# Editing an antibody Fv against the acetolactate synthase II small subunit

The target is the acetolactate synthase II small subunit from Gammaproteobacteria.

Target sequence: MRYQFEMTLRRAEGALVRVLGTTERRGFRPLTFEGAAGEDDDRWSLRMTVEGDRAASALQGQLAKLYDCLSVEVQPCR

Starting Fv, with heavy and light chains each numbered sequentially: VH: QVQLVQSGAEVKKPGASVKVSCKAFGYTFTSYFIHWVRQAPGQGLEWVGNINPYFGSTNYAQKFQGRVTMTRDTSISTAYMELSRLRSDDTAVYYCARTNESNRGLDIWGQGTMVTVSS VL: DIQMTQSPSSVSASVGDRVTIACRASESIEDFLNWYQQRPGKAPQLLIYAADNLESGVPSRFSGSGSGTDFTLTINSLQPEDFATYYCQQTYSSRWTFGGGTKLEIK

This is the structural model for those sequences.
């Protein structure tokens, strides 16, 4: 099953790596990853597509608990 | 100051559509999701949906799926909610709201827009 | 969608009383539960996030507890300004839901 995650993160050292690491450790495979820092703030806007056999809410809950994560939303792809 | 300012009250007939605007001030509009919450007179709060202003993607409550459309115009820091095929039970105050930095709750709310649907 | 059931729908209490308000989710939401206070004619205000964390500026007489499906909001030593309606809300799913509300009336 494929899911699209959209997040806003604090622009802290290692924030992007922690998102990807959490995703893989929870059994989801990242397929696409795109985003940018805001023009004049310290935030990342991120969109990530993943594939996995577990419920998306499990990954969403883990990402939401990251200190770096200011918001996270998910919806199924395809 | 951080602020959300909504369009004015609307009176509509059943079957019509309404589009409510929500203009953001004092913060980077694209960095925070905008949520829409309604409250019928004398009733509780009901979540309608949200929009990611950066990517434009949306999530809608199941009961509004197919009748609601949320959009934004980032050039004017404004979010929109359009509700179609209005019924009398859509009469409510419609709020836009922003999550706080913790992504755990809605701490910045617009003033609300009264939408009245009457035959 | 996840249903949130609050009880009681209303409660009357005196200044100084301890009041508890319950919120039950139709399925486990872990600790993704917020509490809001809404005074008449005003937008809601966030009190508690993640079940038991006080929002900045909220008096310490407010506390939250619970996880999974059963949650409580407690007001110790009720004050006159606490007259309001209280809502729980889950953020576990992408489709958020509110409880039906509890109106707190001061005797």
């Amino acid at each position: 099953m494929r899911y699209q995650f959209e997040m806003t993160l604090r622009r802290a050292e290692g924030a992007l790596v922690r998102v990807l690491g959490t995703t893989e450790r929870r059994g989801f495979r990242p397929l696409t990853f795109e985003g940018a820092a805001g023009e004049d703030d310290d935030r990342w806007s991120l969109r990530m597509t993943v594939e996995g056999d577990r419920a998306a809410s499990a990954l969403q809950g883990q990402l939401a608990k990251l200190y770096d994560c200011l918001s996270v939303e998910v919806q199924p792809c395809r | 100051q951080v602020q959300l300012v909504q369009s004015g009250a609307e009176v509509k007939k059943p079957g019509a559509s309404v589009k409510v605007s929500c203009k953001a001030f004092g913060y980077t509009f694209t960095s925070y999701f905008i949520h829409w919450v309604r409250q019928a007179p004398g009733q509780g709060l009901e979540w309608v949906g949200n929009i990611n202003p950066y990517f434009g993607s949306t999530n809608y409550a199941q009961k509004f799926q197919g009748r609601v459309t949320m959009t934004r115009d980032t050039s004017i820091s404004t979010a929109y909610m359009e509700l179609s095929r209005l019924r009398s039970d859509d009469t409510a105050v419609y709020y836009c709201a922003r999550t706080n930095e913790s992504n755990r709750g809605l701490d910045i709310w617009g003033q609300g827009t009264m939408v009245t649907v009457s035959s | 969608d996840i249903q949130m059931t609050q009880s009681p729908s209303s409660v009357s209490a005196s200044v100084g009383d301890r009041v508890t308000i319950a919120c039950r989710a139709s399925e486990s939401i872990e600790d993704f539960l917020n509490w809001y206070q809404q005074r008449p004619g005003k937008a809601p205000q966030l009190l508690i996030y993640a079940a038991d964390n006080l929002e900045s500026g909220v008096p310490s007489r407010f506390s939250g507890s619970g996880s999974g499906t059963d949650f409580t909001l407690t007001i110790n030593s009720l004050q006159p300004e606490d007259f309001a309606t209280y809502y729980c809300q889950q953020t576990y799913s992408s489709r958020w839901t509110f409880g039906g509300g509890t109106k707190l009336e001061i005797k």

All structures and binding effects described here are computed predictions, not laboratory measurements.

## Round 1

Q: How does heavy Ser57Gly + heavy Asn59Tyr, in CDR-H2, compare with the starting design, the initial reference?

A: It is predicted to bind far more weakly. Heavy Ser57 hydrogen-bonds to target Glu6, while heavy Asn59 grazes target Glu73, Val74 and Gln75. Glycine removes the bonding hydroxyl and tyrosine adds bulk. Either could matter, but the variant cannot be placed reliably.

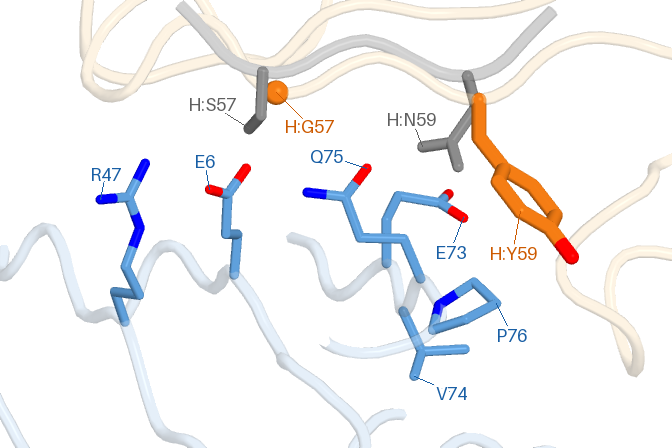
Heavy Ser57Gly + heavy Asn59Tyr near target Glu6 and Gln75, with old side chains gray, new ones orange and target residues blue. Only one of the repeated predictions is pictured each time, with dashes for its possible hydrogen bonds; the text follows the consensus of the predictions, so the two can differ.

## Round 2

Q: What follows from heavy Ser102Thr + heavy Arg104Glu + light Ser94Tyr?

A: A large predicted loss. In the reference's CDR-H3, Arg104 hydrogen-bonds to the backbone of target Ala64 and Ser102 has no lasting contact. Light Ser94 only brushes the target. Glutamate cannot replace arginine as a donor, but without a dependable pose the cause stays open.

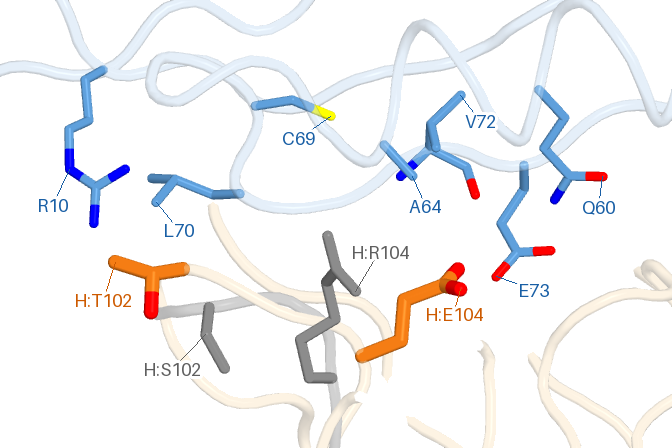
Heavy Ser102Thr + heavy Arg104Glu, overlaid on the reference pose near target Ala64 and Leu70.

## Round 3

Q: How does heavy Tyr54Thr + light Ser94Gly fare?

A: The modelled interface deteriorates sharply. Heavy Tyr54, in CDR-H2, rests against target Ser45, and threonine may be too short to cover that strand. No convincing complex emerges, and the two edits' effects cannot be separated here.

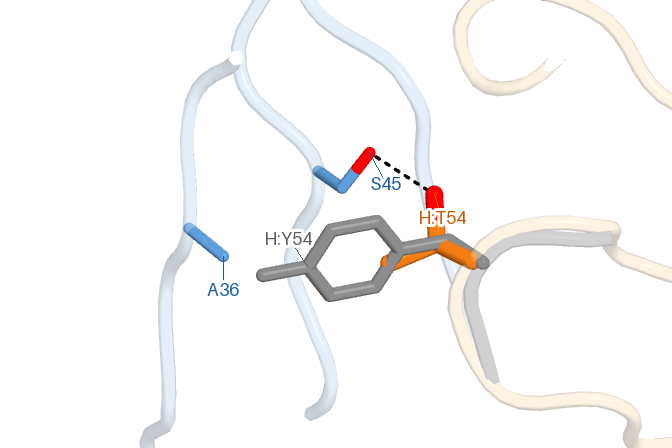
Heavy Tyr54Thr beside target Ala36 and Ser45.

## Round 4

Q: What is the effect of heavy His35Asn + light Ser94His?

A: The pair is expected to hurt. Both original residues lie at the edge of contact with target Glu73, and the variant's placement is uncertain. Such faint contacts do not explain the result.

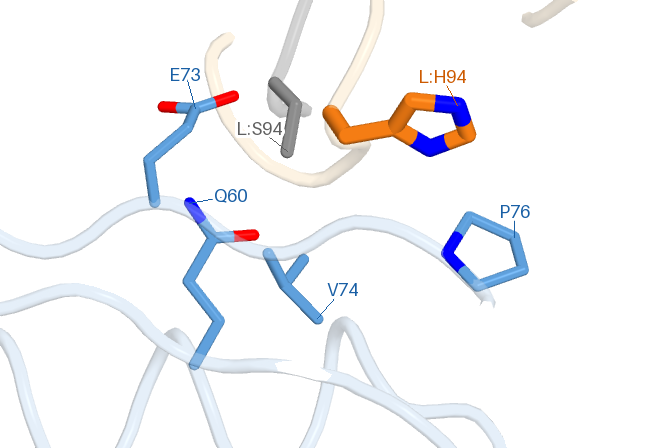
Light Ser94His near target Gln60, Glu73 and Val74.

## Round 5

Q: What does heavy Tyr54Phe + heavy Thr99Asn + heavy Asn103Ser do?

A: The modelled interface improves, and this variant becomes the reference. Heavy Phe54 still lies against target Ser45, suggesting that the hydroxyl is dispensable. In CDR-H3, Asn99 hydrogen-bonds to the backbone of target Leu70, whereas Thr99 has no stable partner. Heavy residue 103 skims that leucine before and after. The added bond may contribute, though no edit is tested alone.

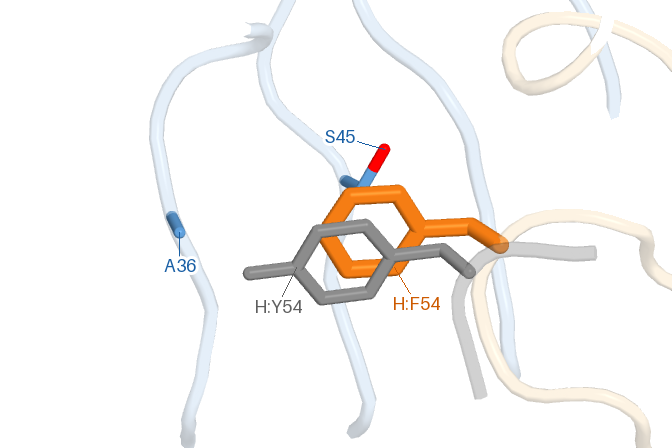
Heavy Tyr54Phe beside target Ala36 and Ser45.

## Round 6

Q: How does heavy Asn50Glu + heavy Asn59Thr + light Phe32Asn compare?

A: It is expected to be a much weaker binder. In the reference, heavy Asn59 hydrogen-bonds to target Gln75 and the backbone of target Val74, and light Phe32 covers target Gly61 and Lys65. The edits risk these contacts and could put an acid beside target Glu73, but no reliable pose confirms this.

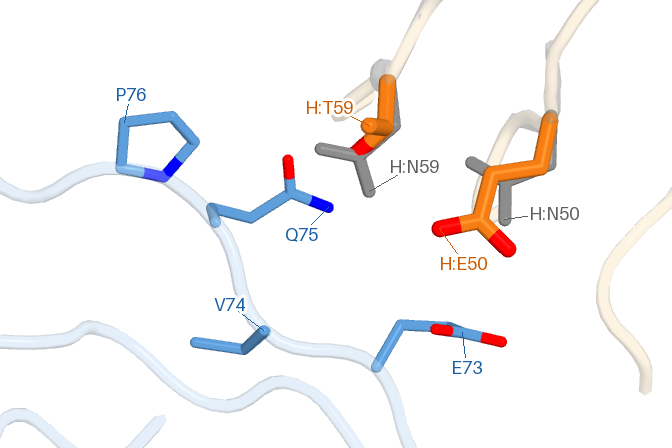
Heavy Asn50Glu + heavy Asn59Thr, superimposed on the reference pose near target Glu73 and Gln75.

## Round 7

Q: What happens with heavy Phe33Pro + heavy Asn99Ile?

A: A predicted loss. Heavy Pro33, in CDR-H1, still meets target Ser71 and Glu73. Heavy Ile99 leans on target Ser71, but its nonpolar side chain cannot keep the bond to target Leu70. Heavy Ser57 and Asn59 also lose contacts with target Gln75. Either edit could be responsible.

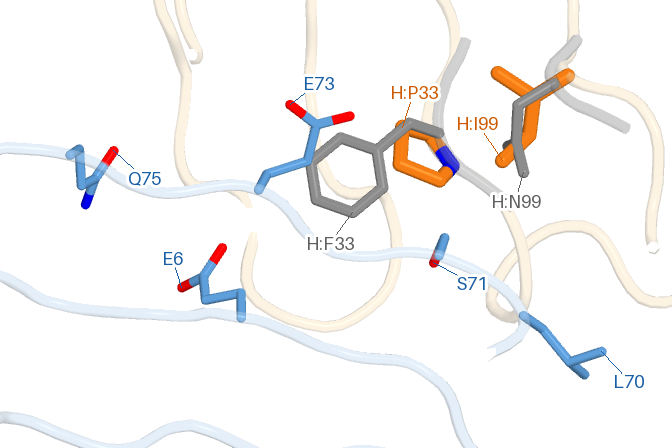
Heavy Phe33Pro + heavy Asn99Ile with target Leu70, Ser71 and Glu73.

## Round 8

Q: Which way does heavy Ser31Arg + light Ser94Gly move the design?

A: It is predicted to bind more tightly and becomes the reference. Heavy residue 31, in CDR-H1, trades hydrogen bonds with target Thr8 and Asp41 for packing against target Arg43, despite their like charges. Light Gly94 hardly reaches the target.

Elsewhere, heavy Phe33, Asn50 and Ser57 gain contacts with target Gln75, while heavy Asn59 loses its bond to it and heavy Ser57 loses one to target Arg47. This rearrangement may outweigh the repulsion, but neither edit can take sole credit.

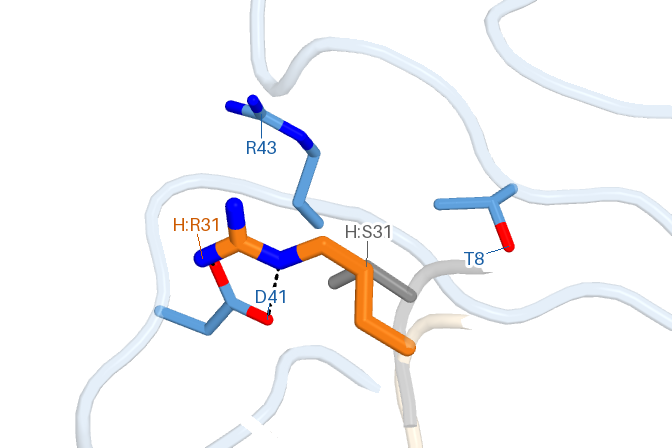
Heavy Ser31Arg near target Thr8, Asp41 and Arg43.

## Round 9

Q: What does heavy Ser57Met do alone?

A: It is expected to hurt. The serine hydrogen-bonds to target Glu6 and Gln75. Methionine spreads across target Gln4, Glu6, Glu73, Val74 and Gln75 without those bonds, and heavy Phe33 and Asn50 lose their hold on target Gln75. This polar patch appears to favor hydrogen bonding over broader packing.

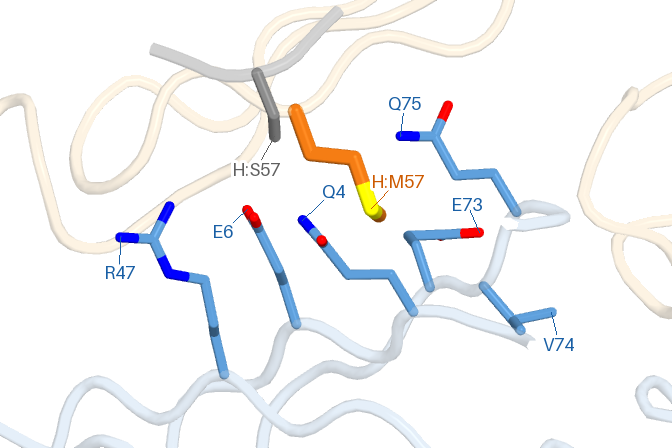
Heavy Ser57Met among target Gln4, Glu6 and Gln75.

## Round 10

Q: How does heavy Asn52Phe + light Phe32Glu + light Tyr92Ile turn out?

A: The modelled interface deteriorates greatly. Heavy residue 52 exchanges its hydrogen bond to target Glu6 for packing on target Glu6 and Met7. Light Glu32 scarcely reaches the target helix at Gly61 and Ala64, where the phenylalanine rests. Light Ile92 still touches target Ser57 but lacks the tyrosine's bonds to target Ser57 and Gln60. Each change could contribute.

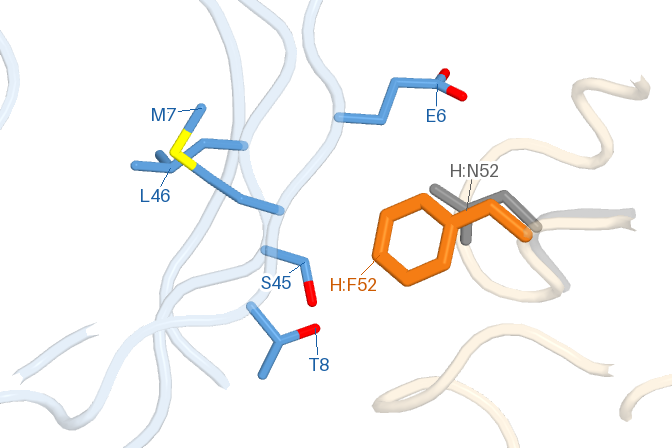
Heavy Asn52Phe beside target Glu6 and Met7.

## Round 11

Q: What results from heavy Thr58Leu + heavy Asn100Val + light Glu30Leu?

A: A large predicted loss. The original residues make only glancing contact: heavy Thr58 with target Gln75 and Pro76, heavy Asn100 with target Leu70, and light Glu30 with target Lys65. All become hydrophobic, and the variant finds no trustworthy placement. The contacts offer no clear explanation.

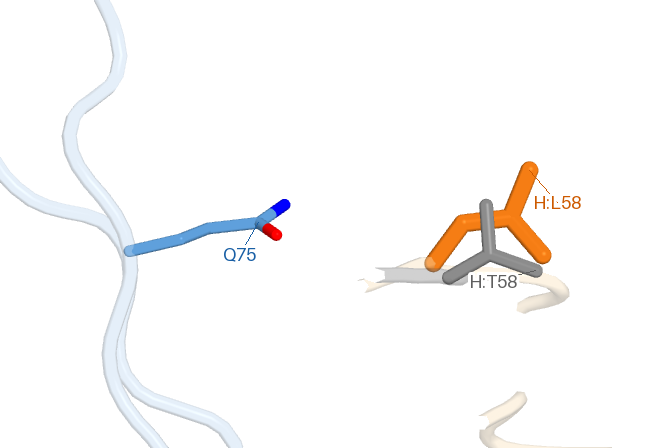
Heavy Thr58Leu near target Gln75.

## Round 12

Q: What is expected of heavy Phe55Gln?

A: Far weaker binding is predicted. This CDR-H2 ring lies across the target's strands at Glu6, Ser45, Leu46 and Arg47. With glutamine, the model settles on no clear binding mode. A flexible, polar side chain probably cannot replace that broad, flat surface.

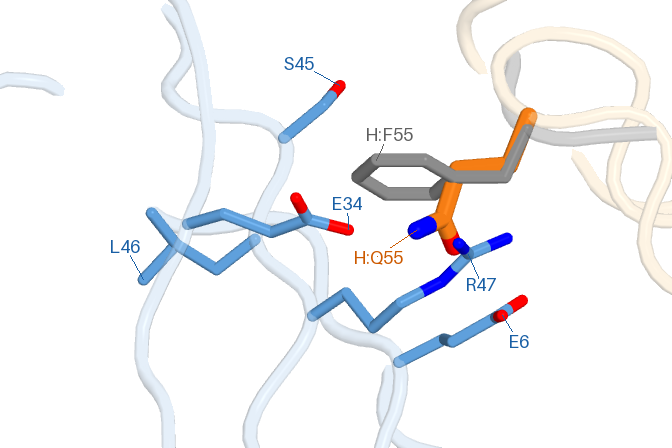
Heavy Phe55Gln, overlaid on the reference pose at target Glu6, Ser45, Leu46 and Arg47.

## Round 13

Q: How does heavy Arg31Asp affect the design?

A: It brings a predicted gain and becomes the reference. Aspartate replaces the like-charge pairing with a salt bridge to target Arg43, and its backbone hydrogen-bonds to target Thr8 and Ser71. Heavy His35 and Asn50 gain bonds to target Glu73.

These changes apparently outweigh the costs. Target Asp40 lies near the new acid, heavy Glu101 loses its bridge to target Arg43, and heavy Arg104 releases target Val72 and Glu73.

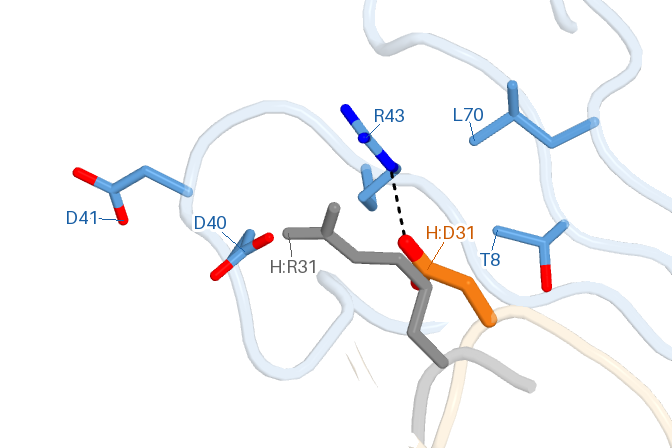
Heavy Arg31Asp with target Thr8, Asp40 and Arg43.

## Round 14

Q: What does light Trp96Lys, in CDR-L3, do?

A: It is expected to hurt badly. Tryptophan only brushes target Glu73, whereas lysine forms a salt bridge with it. However, heavy Asn50 loses its bonds to target Glu73 and Gln75. Lysine may disturb that network, or the tryptophan ring may support the neighboring loops.

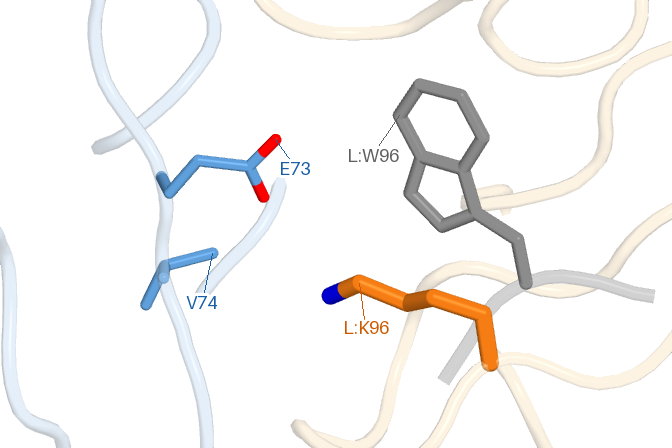
Light Trp96Lys near target Glu73 and Val74.

## Round 15

Q: Where does heavy Phe33Tyr + heavy Phe54Ser + heavy Asn59Leu rank?

A: It is expected to be a far weaker binder. In the reference, heavy Phe33 sits against target Glu6, Glu73 and Gln75, heavy Phe54 against target Ala36, Gly38 and Ser45, and heavy Asn59 against target Pro76. Any of these patches could suffer, and the variant's pose is too uncertain to show which.

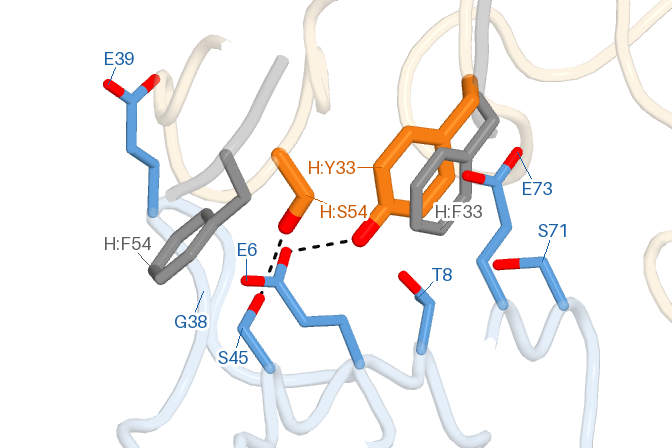
Heavy Phe33Tyr + heavy Phe54Ser near target Glu6, Gly38, Ser45 and Glu73.

## Round 16

Q: What comes of heavy Asp31Asn + heavy Ser102Ala + light Phe32Leu?

A: The modelled interface deteriorates severely. Neutral heavy Asn31 keeps the backbone bond to target Thr8 but loses the salt bridge to target Arg43. Heavy Ala102 lacks the serine's bonds to the target backbone at Ala64 and Leu70. Light Leu32 merely grazes the helix where phenylalanine covers target Ser57 and Gly61. Bonds to target Gln75 also disappear, so the cause may be shared.

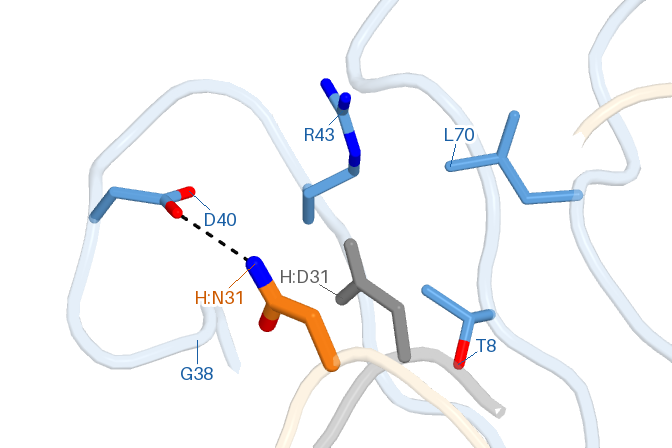
Heavy Asp31Asn beside target Thr8, Asp40 and Arg43.

## Round 17

Q: How does heavy Phe33Tyr fare by itself?

A: It is predicted to bind much more weakly. One added hydroxyl, on the ring lying against target Glu6, Glu73 and Gln75, leaves the complex without a well-defined pose. There may be no room for it. This edit alone could account for the outcome of round 15.

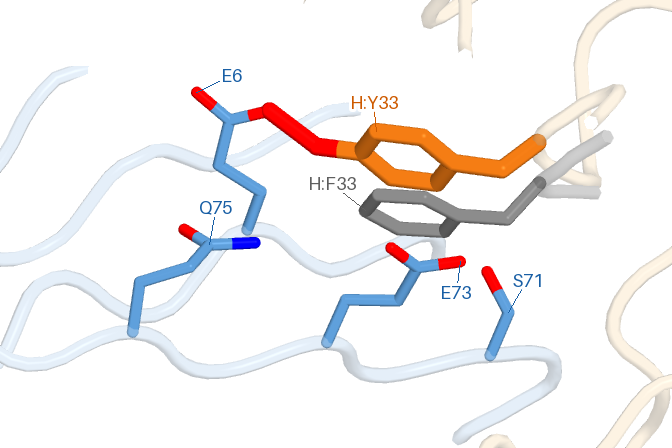
Heavy Phe33Tyr among target Glu6, Ser71, Glu73 and Gln75.

## What the predictions favor

The best design is the reference from round 13, which is predicted to bind far more tightly than the start. It carries heavy Ser31Asp + heavy Tyr54Phe + heavy Thr99Asn + heavy Asn103Ser + light Ser94Gly.

Final Fv: VH: QVQLVQSGAEVKKPGASVKVSCKAFGYTFTDYFIHWVRQAPGQGLEWVGNINPFFGSTNYAQKFQGRVTMTRDTSISTAYMELSRLRSDDTAVYYCARNNESSRGLDIWGQGTMVTVSS VL: DIQMTQSPSSVSASVGDRVTIACRASESIEDFLNWYQQRPGKAPQLLIYAADNLESGVPSRFSGSGSGTDFTLTINSLQPEDFATYYCQQTYSGRWTFGGGTKLEIK

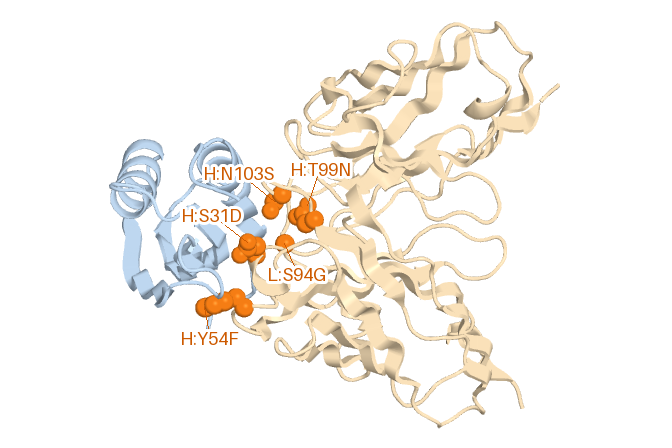
The whole final complex, with the target pale blue, the binder pale orange and side chains that differ from the start as orange spheres.

The predictions favor aromatic packing combined with compact polar side chains along the target's strands. Single edits support phenylalanine at heavy 33 and 55, serine at heavy 57 to bond with target Glu6 and Gln75, aspartate at heavy 31 opposite target Arg43, and tryptophan at light 96.

Contacts and combined edits suggest, less firmly, keeping a ring at heavy 54 and rings at light 32 and 92 against the target helix. They also favor hydrogen-bonding residues at heavy 35, 50 and 99 around target Glu73, at heavy 52 beside target Glu6, and at heavy 102 and 103 along the target backbone.

The predictions disfavor adding a hydroxyl at heavy 33, removing the ring at heavy 55, and sacrificing the hydrogen bonds to target Glu6, Glu73 and Gln75 for extra packing or a lone salt bridge.